Target: DUF971 domain-containing protein

Target sequence: MKTPIKIERIEGAGVKIKWNSGEENLLGFETLRTHCPCATCREKRGDSSHSKPITGGTSLLKVIEHTKDEELKLNQIRLIGNYAIGLDWADGHSTGIYTFQYLNELTERA

Starting nanobody (VHH), numbered sequentially along the chain: QVQLQESGGGLVQAGGSLRLSCAASGNDSVYDAMGWYRQAPGKEREFVAAIYKDGRTIYADSVKGRFTISRDNAKNTVYLQMNSLKPEDTAVYYCASIIGDYWGQGTQVTVSS

Modelled complex:
Amino acid sequence: MKTPIKIERIEGAGVKIKWNSGEENLLGFETLRTHCPCATCREKRGDSSHSKPITGGTSLLKVIEHTKDEELKLNQIRLIGNYAIGLDWADGHSTGIYTFQYLNELTERA
Amino acid sequence: QVQLQESGGGLVQAGGSLRLSCAASGNDSVYDAMGWYRQAPGKEREFVAAIYKDGRTIYADSVKGRFTISRDNAKNTVYLQMNSLKPEDTAVYYCASIIGDYWGQGTQVTVSS
Repeated sequence: MKTPIKIERIEGAGVKIKWNSGEENLLGFETLRTHCPCATCREKRGDSSHSKPITGGTSLLKVIEHTKDEELKLNQIRLIGNYAIGLDWADGHSTGIYTFQYLNELTERA
Repeated sequence: QVQLQESGGGLVQAGGSLRLSCAASGNDSVYDAMGWYRQAPGKEREFVAAIYKDGRTIYADSVKGRFTISRDNAKNTVYLQMNSLKPEDTAVYYCASIIGDYWGQGTQVTVSS
């Protein structure tokens, strides 16, 4: 299957992936953030398979809001095993596990 | 500060062997997936081999069966054993992280016929 042989953050643009097939693709930061595969982000898009619990809203807790710029600023790319990357965003979001298969699917839609 | 230091290049006769080394320092995550690229004069830089932290390896078709990539996690060092060398293997060999934009300075390998 396709496996990255280089993954680079391109300032102001996105994440460039060179595959072992010889292909190169660029995924923009907005594309990566809006399609984050974590449970919370999938729930926000409406493509989660989980029921959303009604927890009383946890309205007693303060919610820290972050700017759009912080949501789209990528601080770090982490390797997860030999099958995925994690993305650490400036707003503290880091829960997405982007499998190499998923990254390839995103390049096909973009 | 991330640093990648190659060594082991040189001149060798066709059919011979060389072993390249790449020591990584400055950031442990850089070592998580490492690889080798090469660039011959007038050509684009091309992939040679990669190794992941768990030992999984990937090779370009042109080097399969002749080159072996390996790692020593205690030394944060990656090796490329190059056997049965051909004149077509002549290039500057670069060590690189797979994740991020970290490259060594390159080491020359010259294979004479």

All structures and binding outcomes here were predicted by computation, and none was measured in an assay.

## Trial 1: R56T+D101E

Judged against the starting design, which was the first template, the R56T+D101E variant's predicted hold on the target was neither firmer nor looser. In the binder's CDR2, Arg56 had hydrogen-bonded to target Thr3 and the backbone of Asn82, and packed against Asn82. The shorter Thr56 only hydrogen-bonded to Asn82. In CDR3, Asp101 had sat near the like charge of target Glu8, while Glu101 just grazed Glu8 and Arg9. The swaps may each have been neutral or may have cancelled out, and neither was kept.

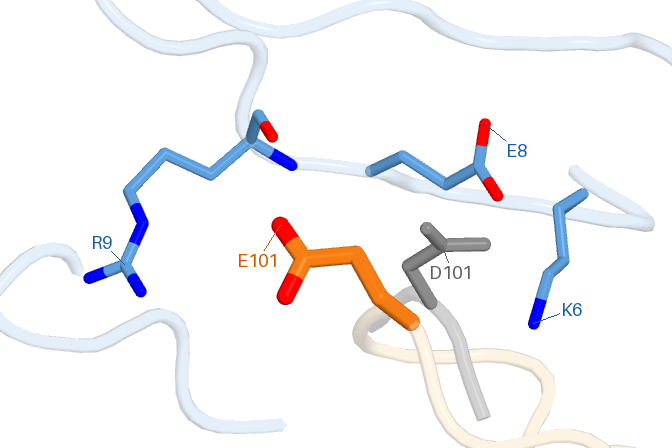
D101E beside target Lys6, Glu8 and Arg9, with the old side chain in gray, the new one in orange and target residues in blue. Each close-up shows one of several predicted models, with close polar atoms joined by dashes; the text counts only contacts that most of the models share.

## Trial 2: A33F+Y52T

For this binder, A33F+Y52T greatly hindered predicted binding. Tyr52 in CDR2 had packed against target Thr3, Leu79, Asn82 and Phe100 and hydrogen-bonded to the backbone of Pro4, while Ala33 in CDR1 lightly touched Leu79. The variant could not be placed reliably on the target. Threonine probably lacked the tyrosine's reach, though a bulky ring at position 33 could also have interfered.

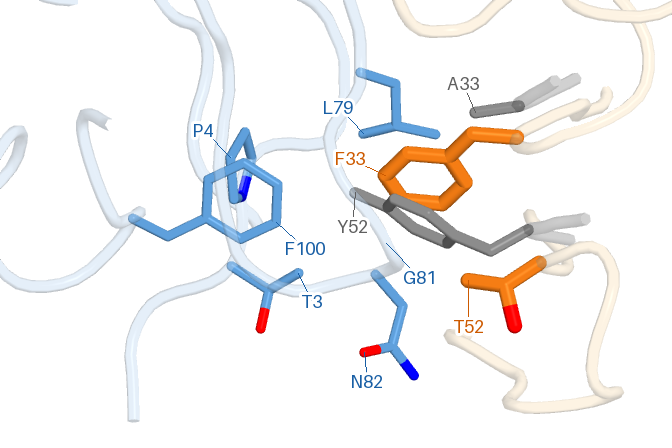
A33F+Y52T with target Thr3, Pro4, Leu79, Asn82 and Phe100.

## Trial 3: D32S+I98L

Computationally, the binder carrying D32S+I98L bound comparably to the template. Ser32 in CDR1 settled against target Leu79, which Asp32 had only brushed. In CDR3, Leu98 retained the isoleucine's packing on target Ile5 and its backbone hydrogen bond with Ile7, and also reached Lys6 and Leu79. Losses in CDR2 may have offset these gains: Tyr52 gave up its hydrogen bond to target Pro4, and Asp54 its packing on Asn82. The template stayed as it was.

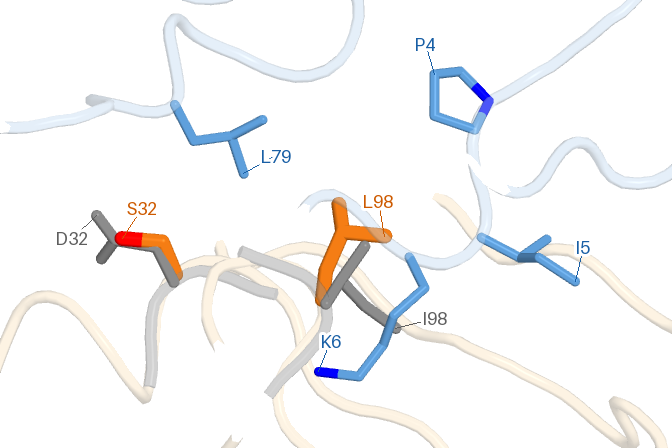
D32S+I98L with target Pro4, Ile5, Lys6 and Leu79.

## Trial 4: D101G+Y102F

With D101G+Y102F, predicted affinity went far down. Neither CDR3 residue had contributed much directly, since Asp101 lay near the negative charge of target Glu8 and Tyr102 scarcely met Lys6. Those contacts did not explain the loss, and the variant gave no dependable model of the complex. One possibility is that a flexible glycine loosened the adjacent stretch of CDR3, which paired with the target's strand.

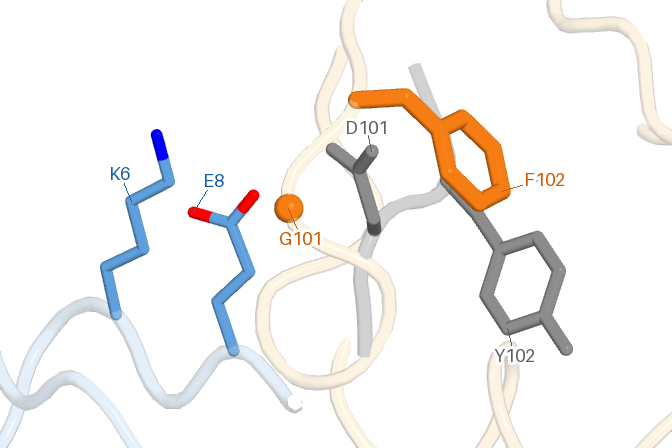
D101G+Y102F near target Lys6 and Glu8.

## Trial 5: R56Y

R56Y, when placed in the template, favorably shifted predicted binding. Arg56 in CDR2 had hydrogen-bonded to target Thr3 and Asn82, whereas Tyr56 made only glancing contact with them, so the contacts did not account for the gain. A rigid, neutral ring may have been cheaper to hold here than a flexible, charged arginine that must shed water. The R56Y variant became the template.

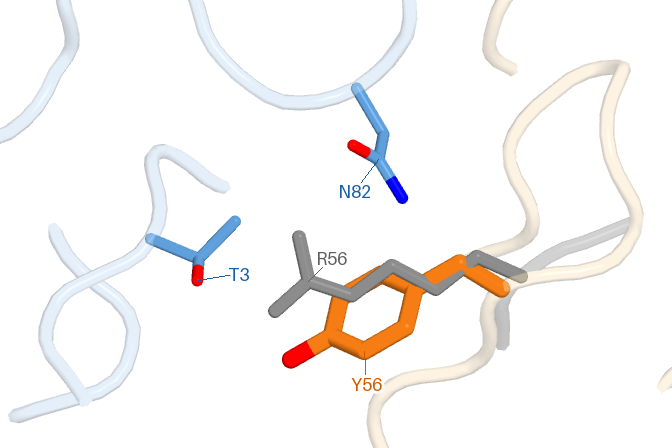
R56Y beside target Thr3 and Asn82.

## Trial 6: G100R

In the G100R variant, the modelled bond with the target was weaker than in the template. Gly100 in CDR3 had used its backbone to hydrogen-bond with target Lys6 and with the backbone of Ile7. Arg100 kept the Lys6 bond, lay against target Gln76 and hydrogen-bonded to the backbone of Ile77, but it lost the bond with Ile7. This suggested that main-chain pairing with the target's strand was worth more than the new contacts.

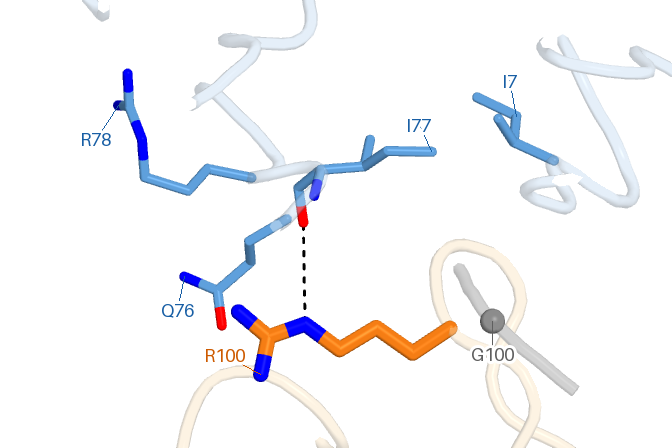
G100R with target Ile7, Gln76, Ile77 and Arg78.

## Trial 7: Y52R

Set against the template, the Y52R variant's predicted hold was far looser. The binder's Tyr52 had lain among target Thr3, Leu79, Asn82 and Phe100 while hydrogen-bonding to the Pro4 backbone. With arginine there, no trustworthy binding position emerged. This single swap showed that position 52 mattered in its own right, probably because the partly hydrophobic patch suited an aromatic ring better than a charge.

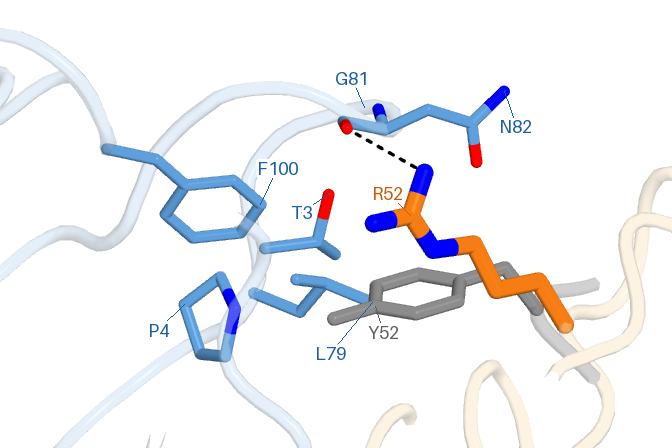
Y52R among target Thr3, Pro4, Leu79, Asn82 and Phe100.

## Trial 8: I98Y+I99R

I98Y+I99R severely hindered computed binding. In CDR3, Ile98 had rested on target Ile5 and paired its backbone with Ile7, while Ile99 packed against Ile7, Ile77 and Leu79. The variant's placement on the target was uncertain. Arginine would be a poor match for that hydrophobic surface, and tyrosine may have been too large at position 98, but their effects could not be separated.

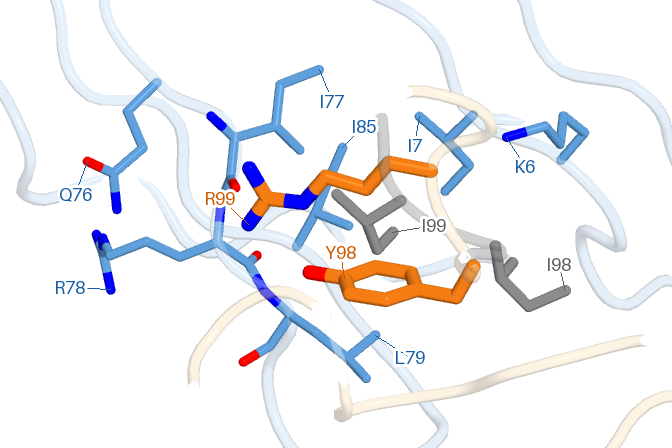
I98Y+I99R laid onto the earlier design's pose, with target Lys6, Ile7, Ile77, Leu79 and Ile85.

## Trial 9: I58V

Computationally, the binder carrying I58V bound more favorably than the template. Ile58 in CDR2 had packed against target Thr3 and Ile5. Val58 stayed on Thr3 and met the loop residue Asn20 in place of Ile5. Valine is branched and hydrophobic like isoleucine but one carbon smaller, which may have let it fit more easily against these target loops. I58V joined R56Y in the template.

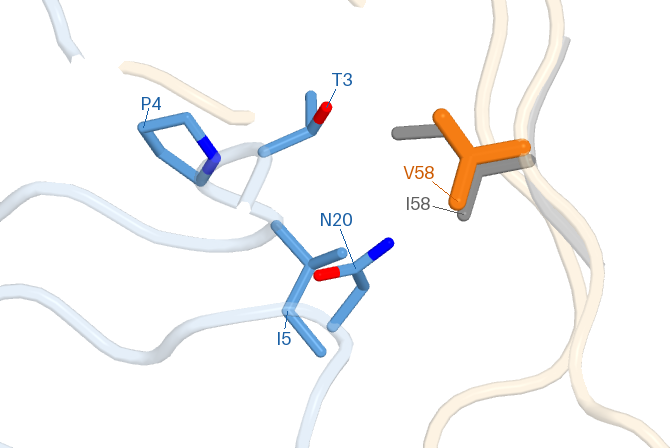
I58V with target Thr3, Pro4, Ile5 and Asn20.

## Trial 10: S29Y

With S29Y, predicted affinity stayed flat. Ser29 in CDR1 had made no lasting contact with the target, and even the much larger tyrosine only skimmed target Gln76. The position seemed too peripheral for the ring to bury useful surface, and the swap was not carried forward.

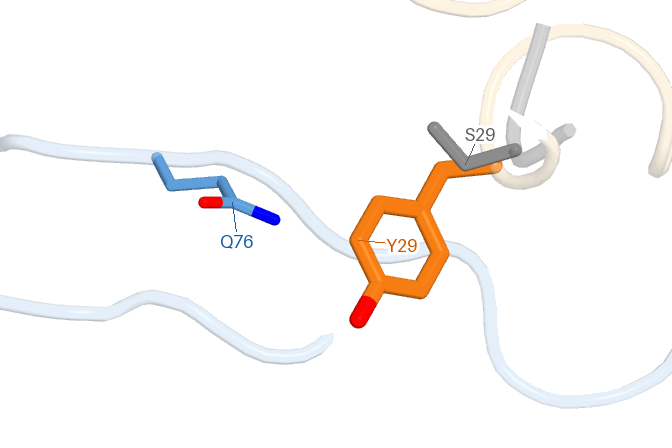
S29Y near target Gln76.

## Trial 11: Y56P+I99S

Placed in the template, Y56P+I99S shifted predicted binding very unfavorably. Binder Tyr56, which in this template packed against target Asn82, gave way to a proline that hardly reached Thr3. Ser99 still met target Ile7 but lost the isoleucine's contacts with Ile77 and Leu79. The binder also moved on the target, with Asp54 losing its hydrogen bond and packing with target Asn82, and Val58 leaving Thr3. A small polar serine likely covered the hydrophobic surface poorly, and proline may have distorted CDR2, so either could have been responsible.

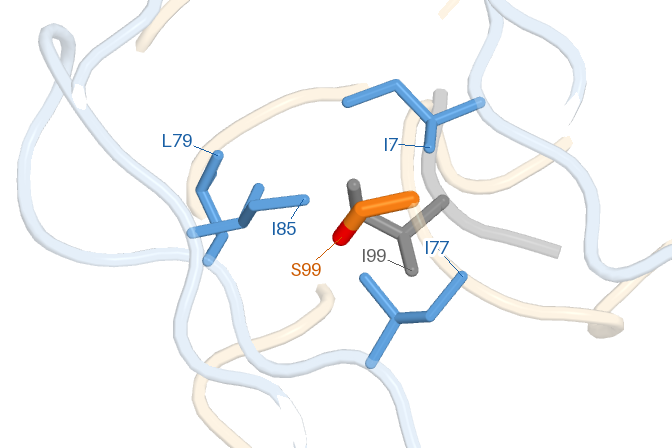
I99S with target Ile7, Ile77, Leu79 and Ile85.

## Trial 12: Y52M+D54Y

In the Y52M+D54Y variant, the predicted bond with the target was much weaker than in the template. Met52 in CDR2 retained the packing on target Asn82 but lost the tyrosine's contacts with Thr3, Leu79 and Phe100 and its hydrogen bond to Pro4. Tyr54 leaned on target Gly81, giving up the hydrogen bond and packing that Asp54 had made with Asn82. The result fitted the earlier losses at position 52, although the swap at 54 may have contributed.

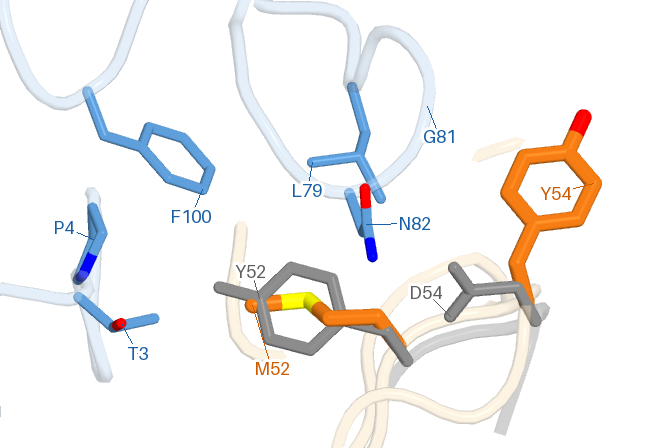
Y52M+D54Y with target Thr3, Pro4, Leu79, Gly81, Asn82 and Phe100.

## Trial 13: Y52R

Judged against the template that now carried Val58, the Y52R variant's modelled hold was again far looser. The swap removed the ring that lay against target Thr3, Leu79, Asn82 and Phe100, along with the tyrosine's bond to Pro4, and once more no reliable complex was predicted. Valine at binder position 58 evidently did not make Tyr52 easier to replace with arginine.

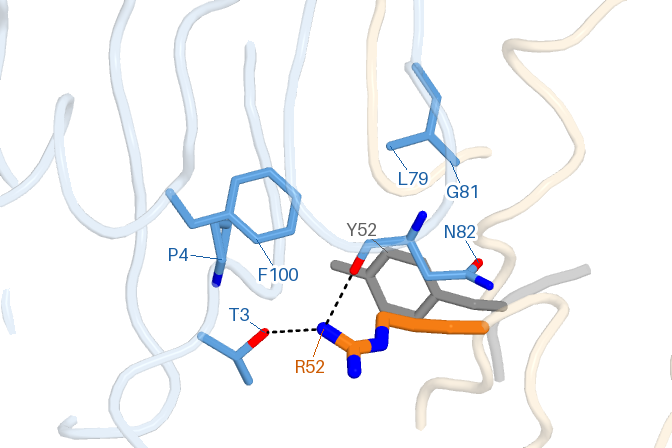
Y52R with target Thr3, Pro4, Leu79, Gly81, Asn82 and Phe100.

## Trial 14: V58Y

For this binder, V58Y hindered predicted binding. Val58 in CDR2 had sat against target Thr3 and Asn20. Tyr58 packed against Ile5 and Asn20 and added a hydrogen bond to the Asn20 backbone, but no longer rested on Thr3. Since valine had also outperformed isoleucine, a compact side chain beside Thr3 appeared to matter more here than an added hydrogen bond.

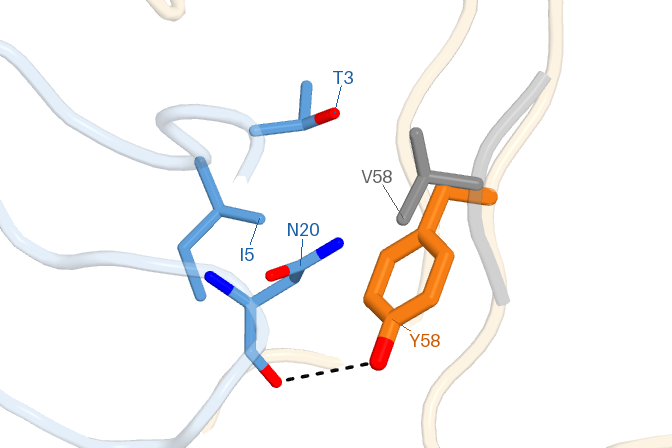
V58Y beside target Thr3, Ile5 and Asn20.

## Trial 15: I98F

The binder carrying I98F was computed to bind less favorably than the template. Phe98 in CDR3 preserved the backbone bond with target Ile7 and extended its packing from Ile5 to Pro4, Lys6, Ile7, Leu79 and Phe100. In CDR2, however, Tyr52 lost its packing on target Thr3, and Val58 came away from Thr3 and Asn20. The larger ring seemed to gain its contacts at the expense of the neighboring loop.

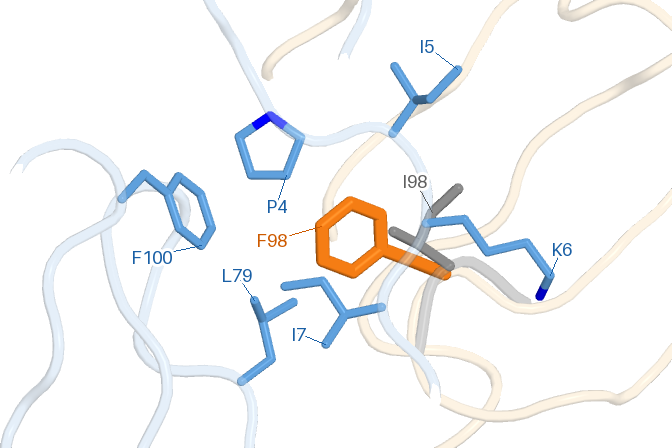
I98F among target Pro4, Ile5, Lys6, Ile7, Leu79 and Phe100.

## Trial 16: Y56F

With Y56F, expected affinity remained about level. Phe56 in CDR2 lay against target Asn82 as Tyr56 had. The two differ only by a hydroxyl, so the ring was probably the useful part of this side chain. The template kept Tyr56.

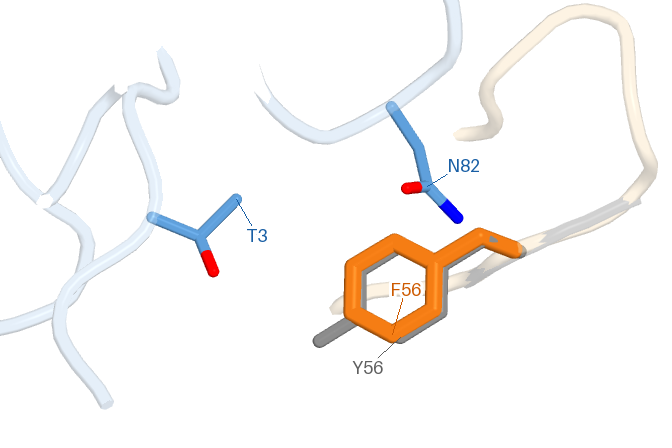
Y56F beside target Thr3 and Asn82.

## Trial 17: G100F

G100F, when placed in the template, shifted modelled binding sharply for the worse. The new CDR3 phenylalanine kept the glycine's backbone hydrogen bond to target Lys6, but lost the pairing with Ile7 and gained nothing in exchange. Arginine had broken the same pairing while adding other contacts, which may explain its milder penalty.

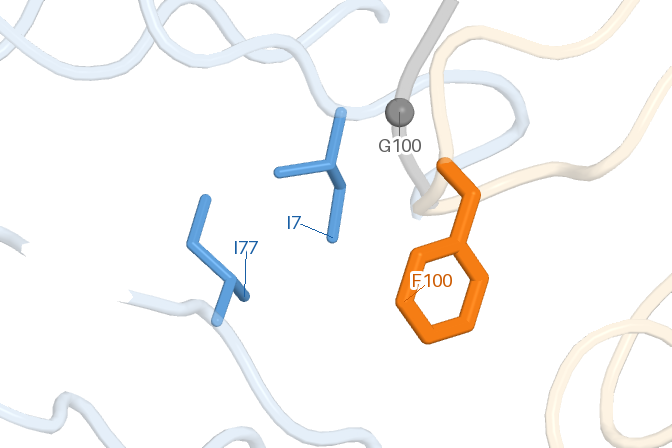
G100F in the binder, with target Ile7 and Ile77.

## Trial 18: A33G+G100E

In the A33G+G100E variant, the predicted bond with the target was stronger than in the template. Gly33 in CDR1 only brushed target Leu79, as alanine had. Glu100 in CDR3 preserved the backbone hydrogen bonds with target Lys6 and Ile7. It also packed against target Arg9, hydrogen-bonded to its backbone and formed a salt bridge with its side chain. Adding a complementary charge while keeping the strand pairing was a plausible source of the gain, but neither swap was tried alone. Both were carried forward.

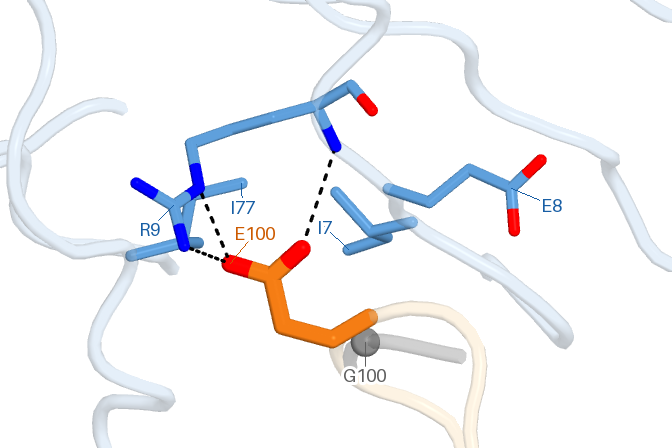
G100E with target Ile7, Glu8, Arg9 and Ile77.

## Final design

The best design overall carried A33G+R56Y+I58V+G100E. It was predicted to bind far better than the starting nanobody, and its interface was modelled with confidence.

Final sequence: QVQLQESGGGLVQAGGSLRLSCAASGNDSVYDGMGWYRQAPGKEREFVAAIYKDGYTVYADSVKGRFTISRDNAKNTVYLQMNSLKPEDTAVYYCASIIEDYWGQGTQVTVSS

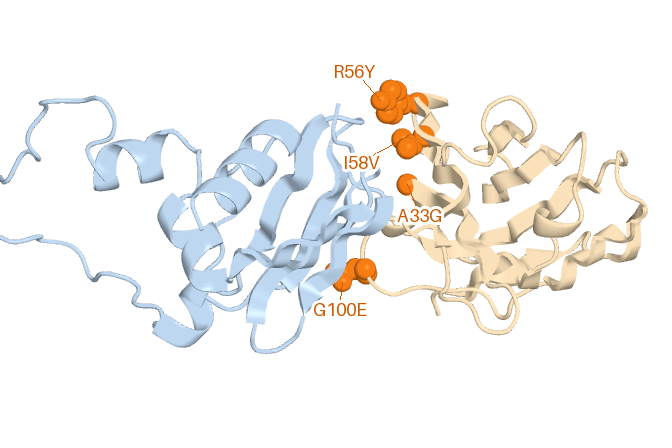
The whole final complex, with the target in pale blue, the binder in pale orange and the side chains that differ from the start as orange spheres.

## What this target wants from a binder

The predictions favored a CDR3 that ran along the target's Ile5 to Arg9 strand, with backbone hydrogen bonds from binder positions 97, 98 and 100 to target Lys6 and Ile7. Aliphatic side chains suited this stretch: isoleucine, or perhaps leucine, at 98 against target Ile5, and isoleucine at 99 against Ile7, Ile77 and Leu79. At binder position 100, the best design had a glutamate reaching target Arg9, introduced together with Gly33. Framework residues Tyr37, Phe47 and Trp103 also met target Ile5 or Lys6, but were never varied.

In CDR2, the predictions favored Tyr52 on the patch formed by target Thr3, Pro4, Leu79, Asn82 and Phe100, and every variant without it fared far worse. They also favored an aromatic ring at 56 beside target Asn82, to which binder Asp54 hydrogen-bonded, and a compact valine at 58 against target Thr3 and Asn20.

The predictions argued against replacing Tyr52, putting large rings at binder positions 58 or 98, and using residues at 100 that broke the pairing with target Ile7. Polar or charged residues at 99, proline at 56 and D101G+Y102F also looked risky, though the evidence came only from paired swaps. Added contacts did not improve predicted binding when they cost the strand pairing or the packing of CDR2.